The most distinctive feature of this site is a leucine exposed on a helix, with acidic residues a little farther along the same helix. A binder here has to satisfy grease and negative charge side by side. The target is the regulatory protein SoxS from Rhodobacterales, and the binder is a nanobody. Every structure and every outcome below was computed, not measured in a laboratory, so whether any of these designs really binds is unknown.

Target, SoxS: MLRSRRTLISHIAAIALAGSAGLASAQELTLFMVEQKGCIYCERWHAEVGDAYPKTSEGRAAPLRPIDLRADPPEGVTFARRAVFTPTFILVRDGAEIARLEGYPGEDFFWPLLAEMLTDAGAVLEPGG
Starting nanobody: QVQLVESGGGVVQAGGSLRLSCAASGSIDRIFVMAWYRQAPGNVRRLVAAIGDDLSLINYEDSVRGRFTISRDNAENTVSLQMNSLKPEDTAIYYCNVYARNRETRLLFDSWGQGTQVTVSS

Folding the sequences together gives this model.
């Protein structure tokens, strides 16, 4: 029996995209910085930390989002309470506040405190060292 | 619950001294930072000084450096602020602040005292 050689392309891709995204990991972190014009310690934070922040593992884990003291939280974001000091740093996961630091005690205290908050939230941080 | 109790405020003449104290109590595992902030009328609350739990990290606001001394007693969870050479511009409400881990929930939190008034007359 002679069998004709025919290339079978049976790669009809099942293009059924699973329409359900898997259950999202709750790892979407944002660090809100509540600030206002004339806030000396907000300016100090920007001078000491601000340029470096996005280049650190902390900043990549929780990108900074500045917000004015008088502004409402963005749609889909809920703070546990209104901020009343500037700067106030509010860590948000999946639209909900999970921790905050009220005030800025200086660069040498900011980083360890932020790292505690992020580690509690499940972030994996690589110290620069 | 965590409570902060400030004491030591009052009225003094310029050049005088005061010592503020603040005791933290309640469900506390570890206090990473104890700090003093102040707020003058019509102004925002500003850092005065902060001290870490290993006592080696200390930060002072520039205008108080050399005049104020922050100290901390880890056995009593107490922070103190010795204020010397007081000036009228030091007049403010002084607030105790802590950054700590809650013993029961294990969450990091901050807490504030109710404030104590310091008034420096010329």

Residues are numbered sequentially along each chain, not by an antibody scheme. The leucine is SoxS Leu113, and the acids are Glu116 and Asp120. In the starting model, nanobody Phe32 and Val33 (CDR1) and Tyr99 and Leu108 (CDR3) packed against Leu113, while Arg101 (CDR3) formed salt bridges with both acids. CDR2 covered SoxS Phe109, and framework residues Arg45, Arg46 and Leu47 rested on Phe85, Tyr41 and Pro105. At the end of CDR3, Asp110 and the nearby Trp112 met SoxS Glu102 on a strand.

The first trial was p.Ile51Phe/p.Asp110Lys. Ile51, in CDR2, only grazed SoxS Phe109. The Asp110 side chain hydrogen-bonded to the backbone of Glu102, although its own negative charge lay close to that of Glu102. The double swap underperformed the parent in silico by a wide margin, and the parent was kept. Neither new side chain could be placed reliably, so the contacts do not explain the loss. Lysine's opposite charge to Glu102 was evidently not enough to rescue the pair.

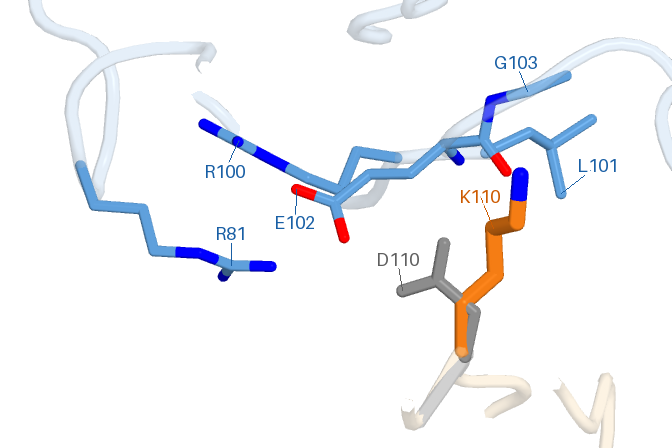
Nanobody p.Asp110Lys near SoxS Arg100, Leu101 and Glu102, with the old side chain gray, the new one orange, the target's residues blue, and the variant laid onto the earlier design's pose. Dashes in these pictures mark polar contacts in a single prediction; the description keeps to bonds found in a majority of the models.

The next trial made one swap, p.Phe32Leu, in CDR1, where Phe32 packed on SoxS Leu113 and Glu116. It brought a large predicted gain and became the parent. Leu32 kept both contacts. Nearby, nanobody Arg30 now formed a salt bridge with Glu116, Asp110 formed one with SoxS Arg81, and the Tyr99 side chain shifted its hydrogen bond from the backbone of Glu102 to that of Arg100. A likely reason is size: leucine is still greasy enough for Leu113 but smaller, which may leave room for Arg30 to reach the acid.

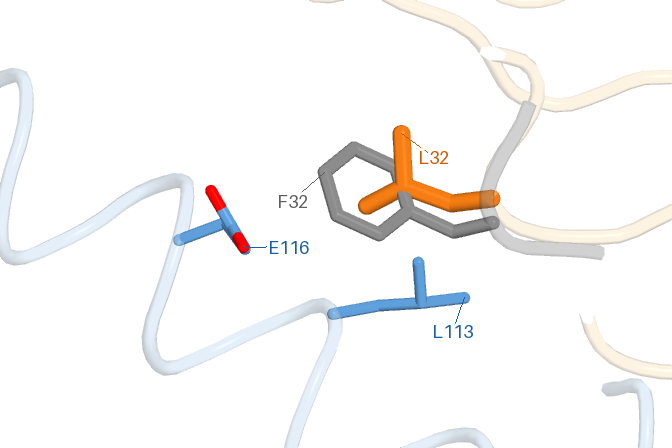
Nanobody p.Phe32Leu beside SoxS Leu113 and Glu116.

The third trial was p.Asp29Gln/p.Asp110Pro. Asp29, in CDR1, had no steady contact with the target. Asp110 now held its salt bridge to Arg81 and its hydrogen bond to the Glu102 backbone, still with Glu102's like charge nearby. The pair outperformed the parent in silico and replaced it. Pro110 made only light contact with Arg81, Arg100 and Glu102, while Tyr99 returned to the Glu102 backbone and Leu108 lost its packing on Glu116 and Met117. Removing a negative charge beside Glu102 may have helped, but the two swaps were not separated.

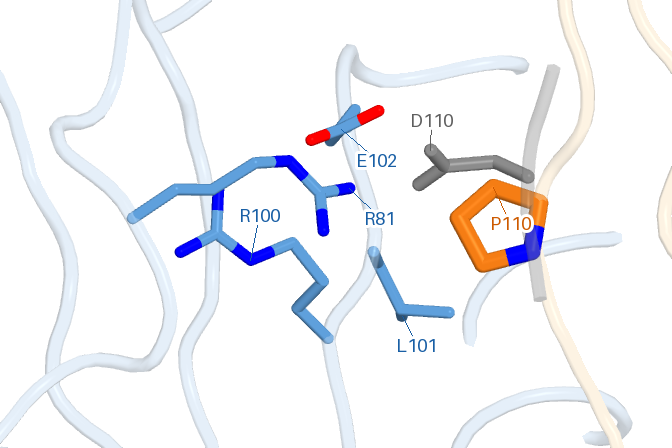
Nanobody p.Asp110Pro near SoxS Arg81, Arg100 and Glu102.

Then came p.Leu32Asn/p.Leu57Tyr/p.Ile58Trp. Leu32 packed on Leu113 and Glu116. In CDR2, Leu57 packed on Phe109 and Ile58 just brushed it. This trial gave a predicted loss, so the parent stayed. Asn32 gained a hydrogen bond to Glu116 but gave up the packing on Leu113, whereas Tyr57 and Trp58 touched Phe109 much as before. Polar asparagine is probably a poor partner for Leu113, though three swaps share the result.

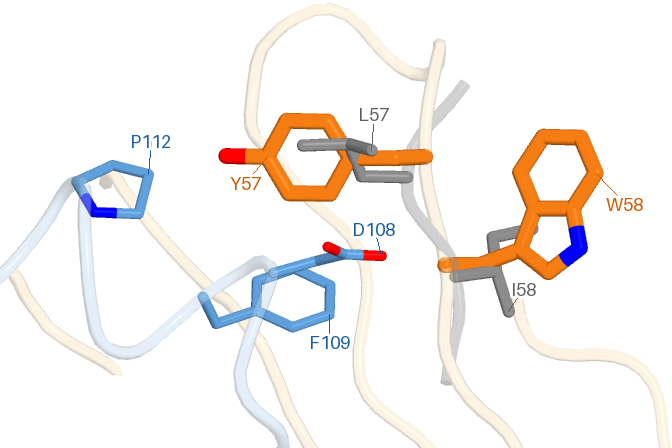
Nanobody p.Leu57Tyr and p.Ile58Trp near SoxS Asp108, Phe109 and Pro112.

Trial five was p.Asn59Asp/p.Tyr99Asn. The side chain of Asn59, in CDR2, hydrogen-bonded to the Pro105 backbone and packed on Phe109. Tyr99 packed on Leu101 and Leu113 and hydrogen-bonded to the Glu102 backbone. The predicted loss was large, and the parent was retained. Asp59 lost both of its contacts and sat near the like charge of SoxS Asp108, while Asn99 kept only Leu113. Charge repulsion at 59 and a smaller side chain at 99 could each have contributed.

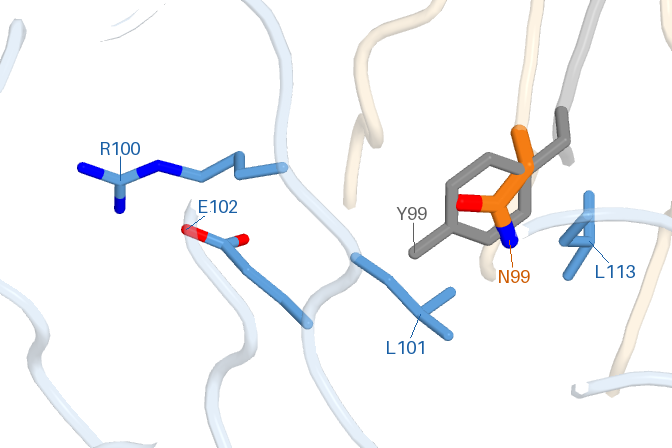
Nanobody p.Tyr99Asn near SoxS Leu101, Glu102 and Leu113.

The sixth trial combined p.Leu57Ser/p.Arg101Val/p.Pro110Thr. Leu57 packed on Phe109, Arg101 held its salt bridges to Glu116 and Asp120, and Pro110 had only its light contacts. The trio outperformed the parent in silico and took its place. Ser57 still packed on Phe109. Val101 lost the salt bridges but packed on Glu116, and the Thr110 side chain hydrogen-bonded to the backbone of Arg100 and Glu102. Tyr99 also reached Pro105, Leu107 reached Asp120 and Leu108 reached Leu101. Threonine's hydroxyl offers hydrogen bonding that proline's side chain cannot, a plausible but unisolated source of the gain.

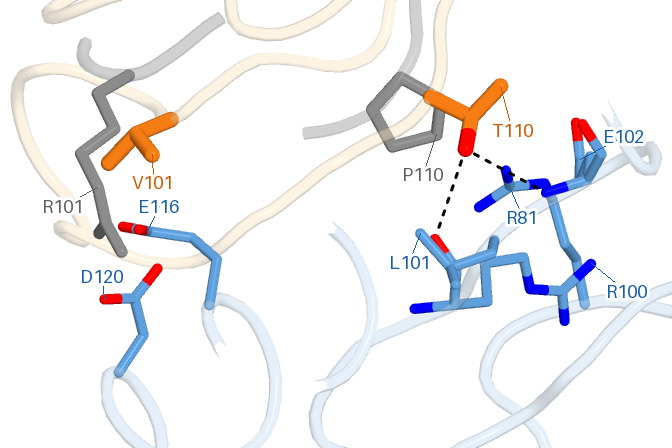
Nanobody p.Pro110Thr and p.Arg101Val near SoxS Arg100, Glu102, Glu116 and Asp120.

Trial seven was p.Arg30Tyr/p.Gly52Leu/p.Leu108Arg. Arg30 formed the salt bridge with Glu116, and Gly52, in CDR2, skimmed Phe109. Leu108 packed on Leu101, Leu113 and Met117, while its backbone hydrogen-bonded to Asp120. In silico, the trio fell far below the parent, which carried on. No new side chain had a dependable position, so the contacts cannot assign the loss; a charged arginine among those greasy neighbors is one suspect.

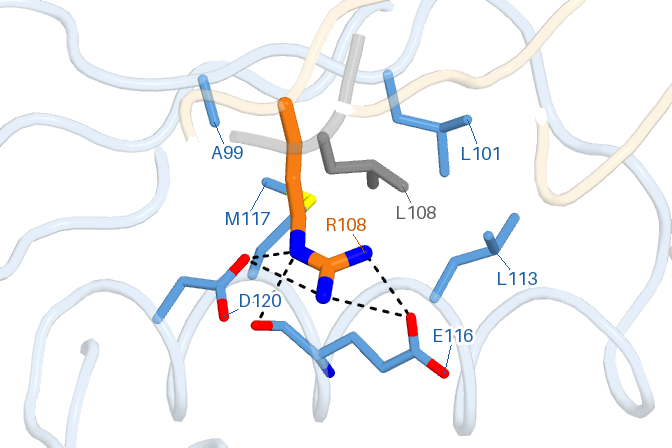
Nanobody p.Leu108Arg near SoxS Leu101, Leu113, Met117 and Asp120.

Next, p.Ser57His/p.Ile58Lys changed two CDR2 neighbors: Ser57, which packed on Phe109, and Ile58, which lightly touched it. The prediction was level with the parent, which was kept. His57 added packing and a hydrogen bond with Asp108, and Lys58 still only touched Phe109. The contacts do not show why the additions brought no gain.

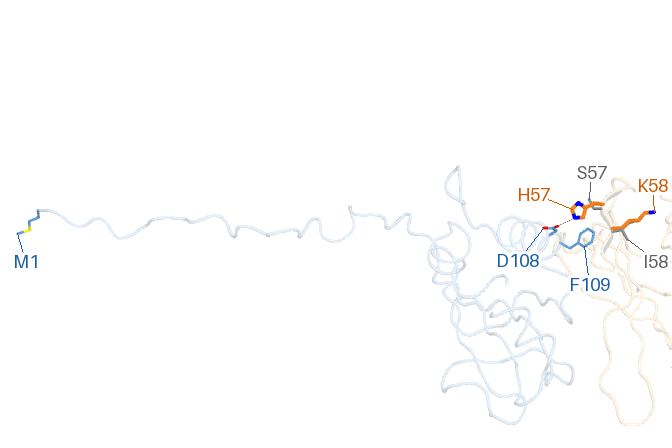
Nanobody p.Ser57His and p.Ile58Lys near SoxS Asp108 and Phe109.

Trial nine was p.Ser57Phe/p.Leu107His/p.Leu108Tyr. Ser57 packed on Phe109, Leu107 on Ile98 and Asp120, and Leu108 on Leu101, Leu113 and Met117. The result was a large predicted loss, and the parent stood. Phe57 kept Phe109, but His107 hardly met Ile98. Tyr108 hydrogen-bonded to Glu116 and Asp120 yet lost Leu101 and Leu113. Arg106 gained a salt bridge with Asp120, and Val101 let go of Glu116. New polar contacts seemingly did not repay the lost greasy ones.

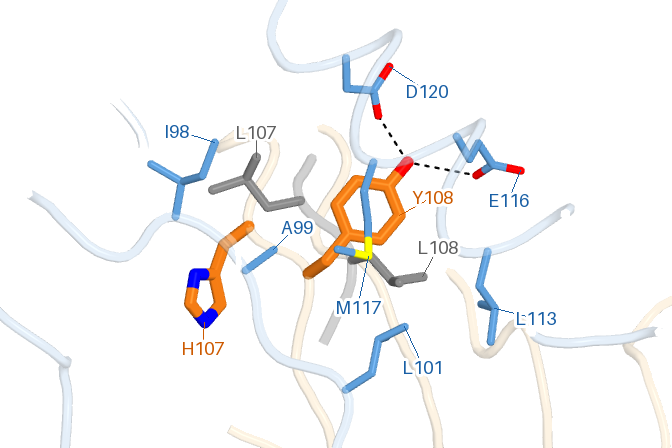
Nanobody p.Leu108Tyr and p.Leu107His near SoxS Ile98, Leu113, Glu116 and Asp120.

Trial ten was p.Ile51Val/p.Asp54Ser/p.Ser57Asp, all in CDR2. Ile51 grazed Phe109, Asp54 had no steady contact, and Ser57 packed on Phe109. The trio matched the parent in silico, and the parent was not replaced. All three contact patterns were unchanged, in keeping with the flat result.

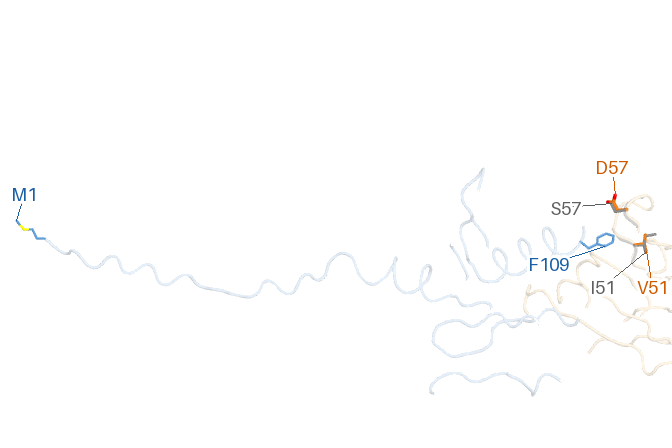
Nanobody p.Ser57Asp and p.Ile51Val near SoxS Met1 and Phe109.

Trial eleven paired p.Tyr99Leu/p.Leu107Pro. Tyr99 hydrogen-bonded to the Glu102 backbone and packed on Glu102, Pro105 and Leu113; Leu107 packed on Ile98 and Asp120. The pair underperformed badly in silico, leaving the parent in place. Leu99 packed on Leu101 and Leu113, and Pro107 kept only Asp120. The Arg30 salt bridge and Leu108's contact with Leu101 also vanished. Leucine cannot replace tyrosine's side-chain hydrogen bond, which may be part of the cost.

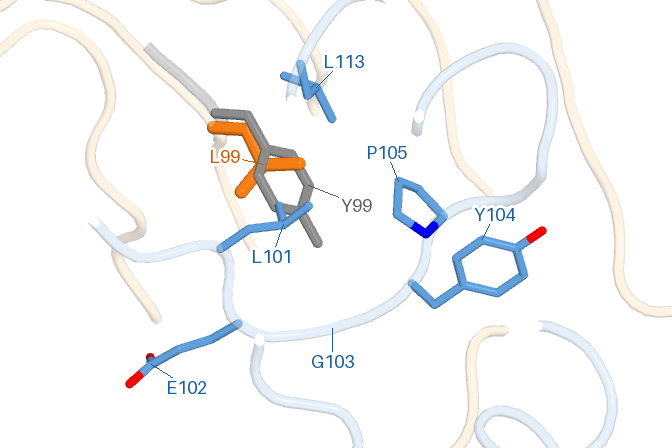
Nanobody p.Tyr99Leu near SoxS Glu102, Pro105 and Leu113.

Trial twelve was p.Ile58Leu/p.Thr110Ala. Ile58 had its slight touch on Phe109, and Thr110 its hydrogen bonds to the backbone of Arg100 and Glu102. A large predicted loss followed, and the parent remained. Leu58 behaved like Ile58, but Ala110 retained only a faint contact with Glu102. Alanine's side chain cannot hydrogen-bond, which probably mattered, although the swaps were tested together.

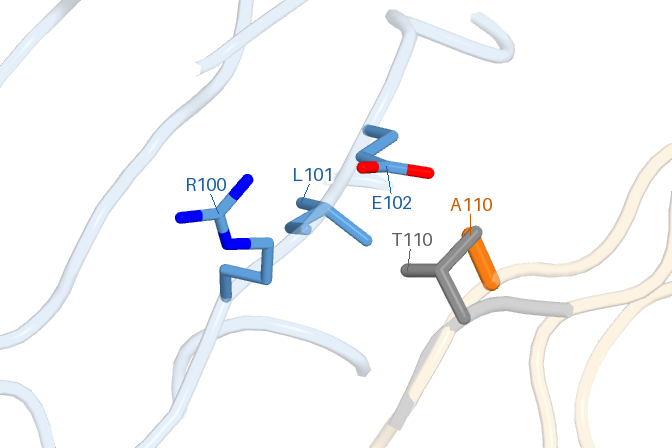
Nanobody p.Thr110Ala near SoxS Arg100, Leu101 and Glu102.

Trial thirteen tested p.Ile58His alone, at the position that only brushed Phe109. It made no predicted difference, and the parent was kept. His58 touched Phe109 just as lightly, so there was little contact to lose.

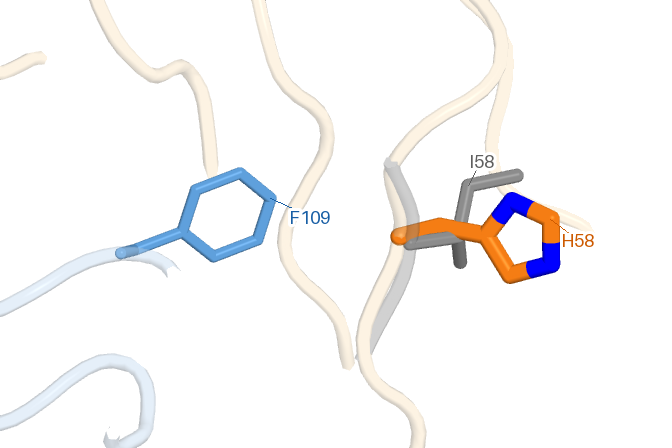
Nanobody p.Ile58His near SoxS Phe109.

Trial fourteen was p.Leu32Phe/p.Ser57Leu/p.Val101Leu. Leu32 packed on Leu113 and Glu116, Ser57 on Phe109, and Val101 on Glu116. The trio underperformed in silico, so the parent continued. Phe32 kept its two contacts and Leu57 added Asp108, but Leu101 only skimmed Glu116 and Asp120. Arg30 lost its salt bridge and Leu107 its packing on Asp120. The bulk of Phe32 may have crowded Arg30, though the swaps were not separated.

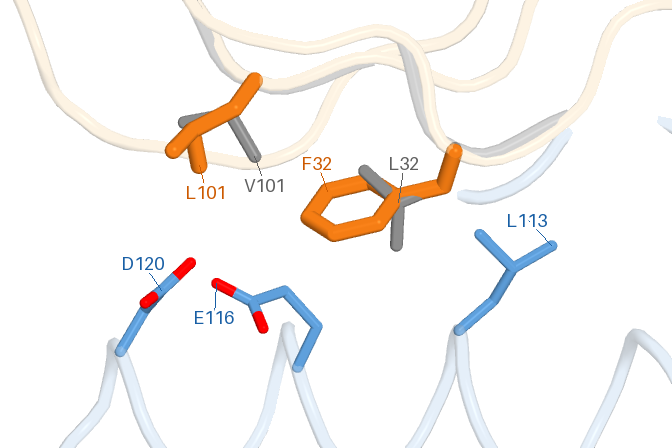
Nanobody p.Leu32Phe and p.Val101Leu near SoxS Leu113, Glu116 and Asp120.

Trial fifteen was p.Leu108Ile alone, at the CDR3 residue packed on Leu101, Leu113 and Met117. It tied with the parent in silico, and the parent was retained. Ile108 kept those contacts and the backbone hydrogen bond to Asp120, and added Glu116. The two side chains are similarly greasy and equal in size, which fits the tie.

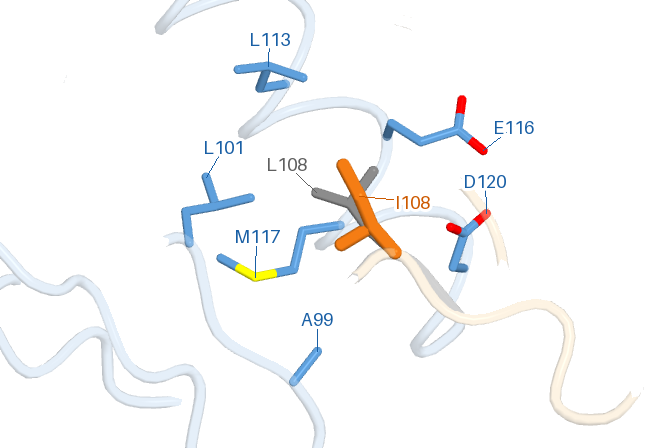
Nanobody p.Leu108Ile near SoxS Leu101, Leu113, Glu116 and Met117.

Trial sixteen was p.Leu32Phe/p.Gly52Ser/p.Asp54Met. Leu32 packed on Leu113 and Glu116, Gly52 lightly touched Phe109, and Asp54 had no steady contact. The predicted loss was large, and the parent held. Phe32 kept only Leu113, and the Arg30 salt bridge disappeared again. Ser52 packed on Phe109, Glu61 gained a hydrogen bond to Tyr41, and Met54 found no partner. Crowding by Phe32 is again a possible reason, but not an isolated one.

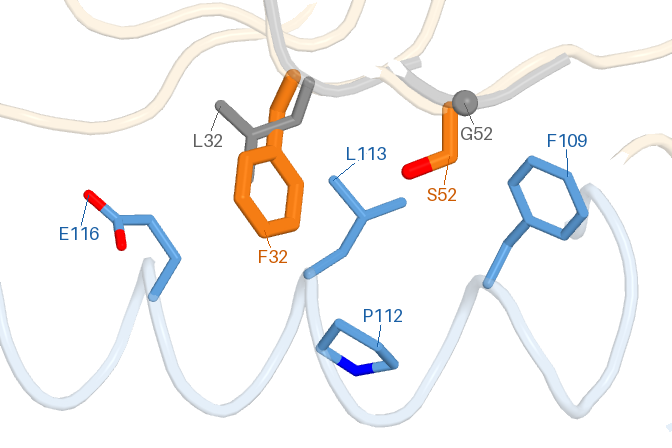
Nanobody p.Leu32Phe and p.Gly52Ser near SoxS Phe109, Leu113 and Glu116.

That was the last trial, so the parent set in trial six was the best design overall, with a large predicted gain over the start. It carried Gln29, Leu32, Ser57, Val101 and Thr110.

Best design: QVQLVESGGGVVQAGGSLRLSCAASGSIQRILVMAWYRQAPGNVRRLVAAIGDDLSSINYEDSVRGRFTISRDNAENTVSLQMNSLKPEDTAIYYCNVYAVNRETRLLFTSWGQGTQVTVSS

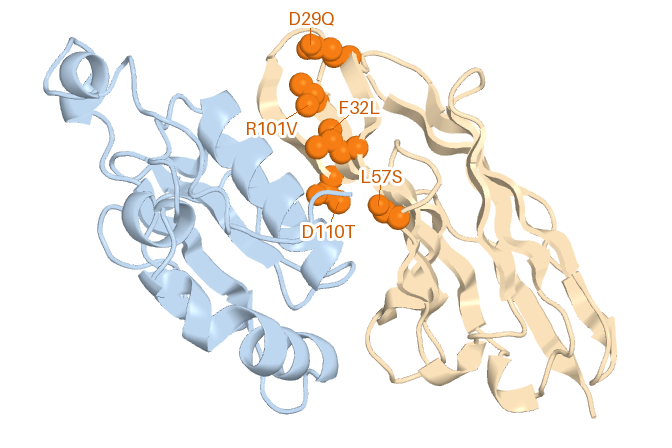
The whole complex, with SoxS pale blue, the nanobody pale orange, and the side chains that differ from the start shown as orange spheres.

For this target, the predictions favor a compact, greasy contact with Leu113. Leucine at 32 is the best-supported choice, since its swap from phenylalanine was tested alone and both returns to phenylalanine came with losses and a missing Arg30 salt bridge. Arg30 itself suits Glu116. At 108, leucine and isoleucine did equally well, while arginine and tyrosine appeared only in losing combinations. Leu107 likewise looks worth keeping, as histidine and proline there both accompanied large losses.

Along the Glu102 strand, the predictions favor tyrosine at 99, which can both pack and hydrogen-bond, and a small side chain with a hydroxyl, threonine, at 110. Alternatives at 99 failed only in company. At 110, lysine and alanine also failed in pairs, while proline was part of a gain over aspartate.

CDR2 needs less from its edge. Position 58 tolerated histidine and lysine, and 57 tolerated serine, histidine and aspartate, while larger greasy or aromatic residues at 57 appeared only in losing trios after serine or leucine was replaced. Asn59 seems better left neutral, given the acid at Asp108. Valine at 101 arrived with a gain, so salt bridges to both acids were not essential there. Val33, Ala50, Arg45, Arg46, Leu47 and Trp112 also carry contacts, but they were never varied, so their importance remains untested. What the predictions most advise against is trading greasy contact around Leu113 for polarity or bulk.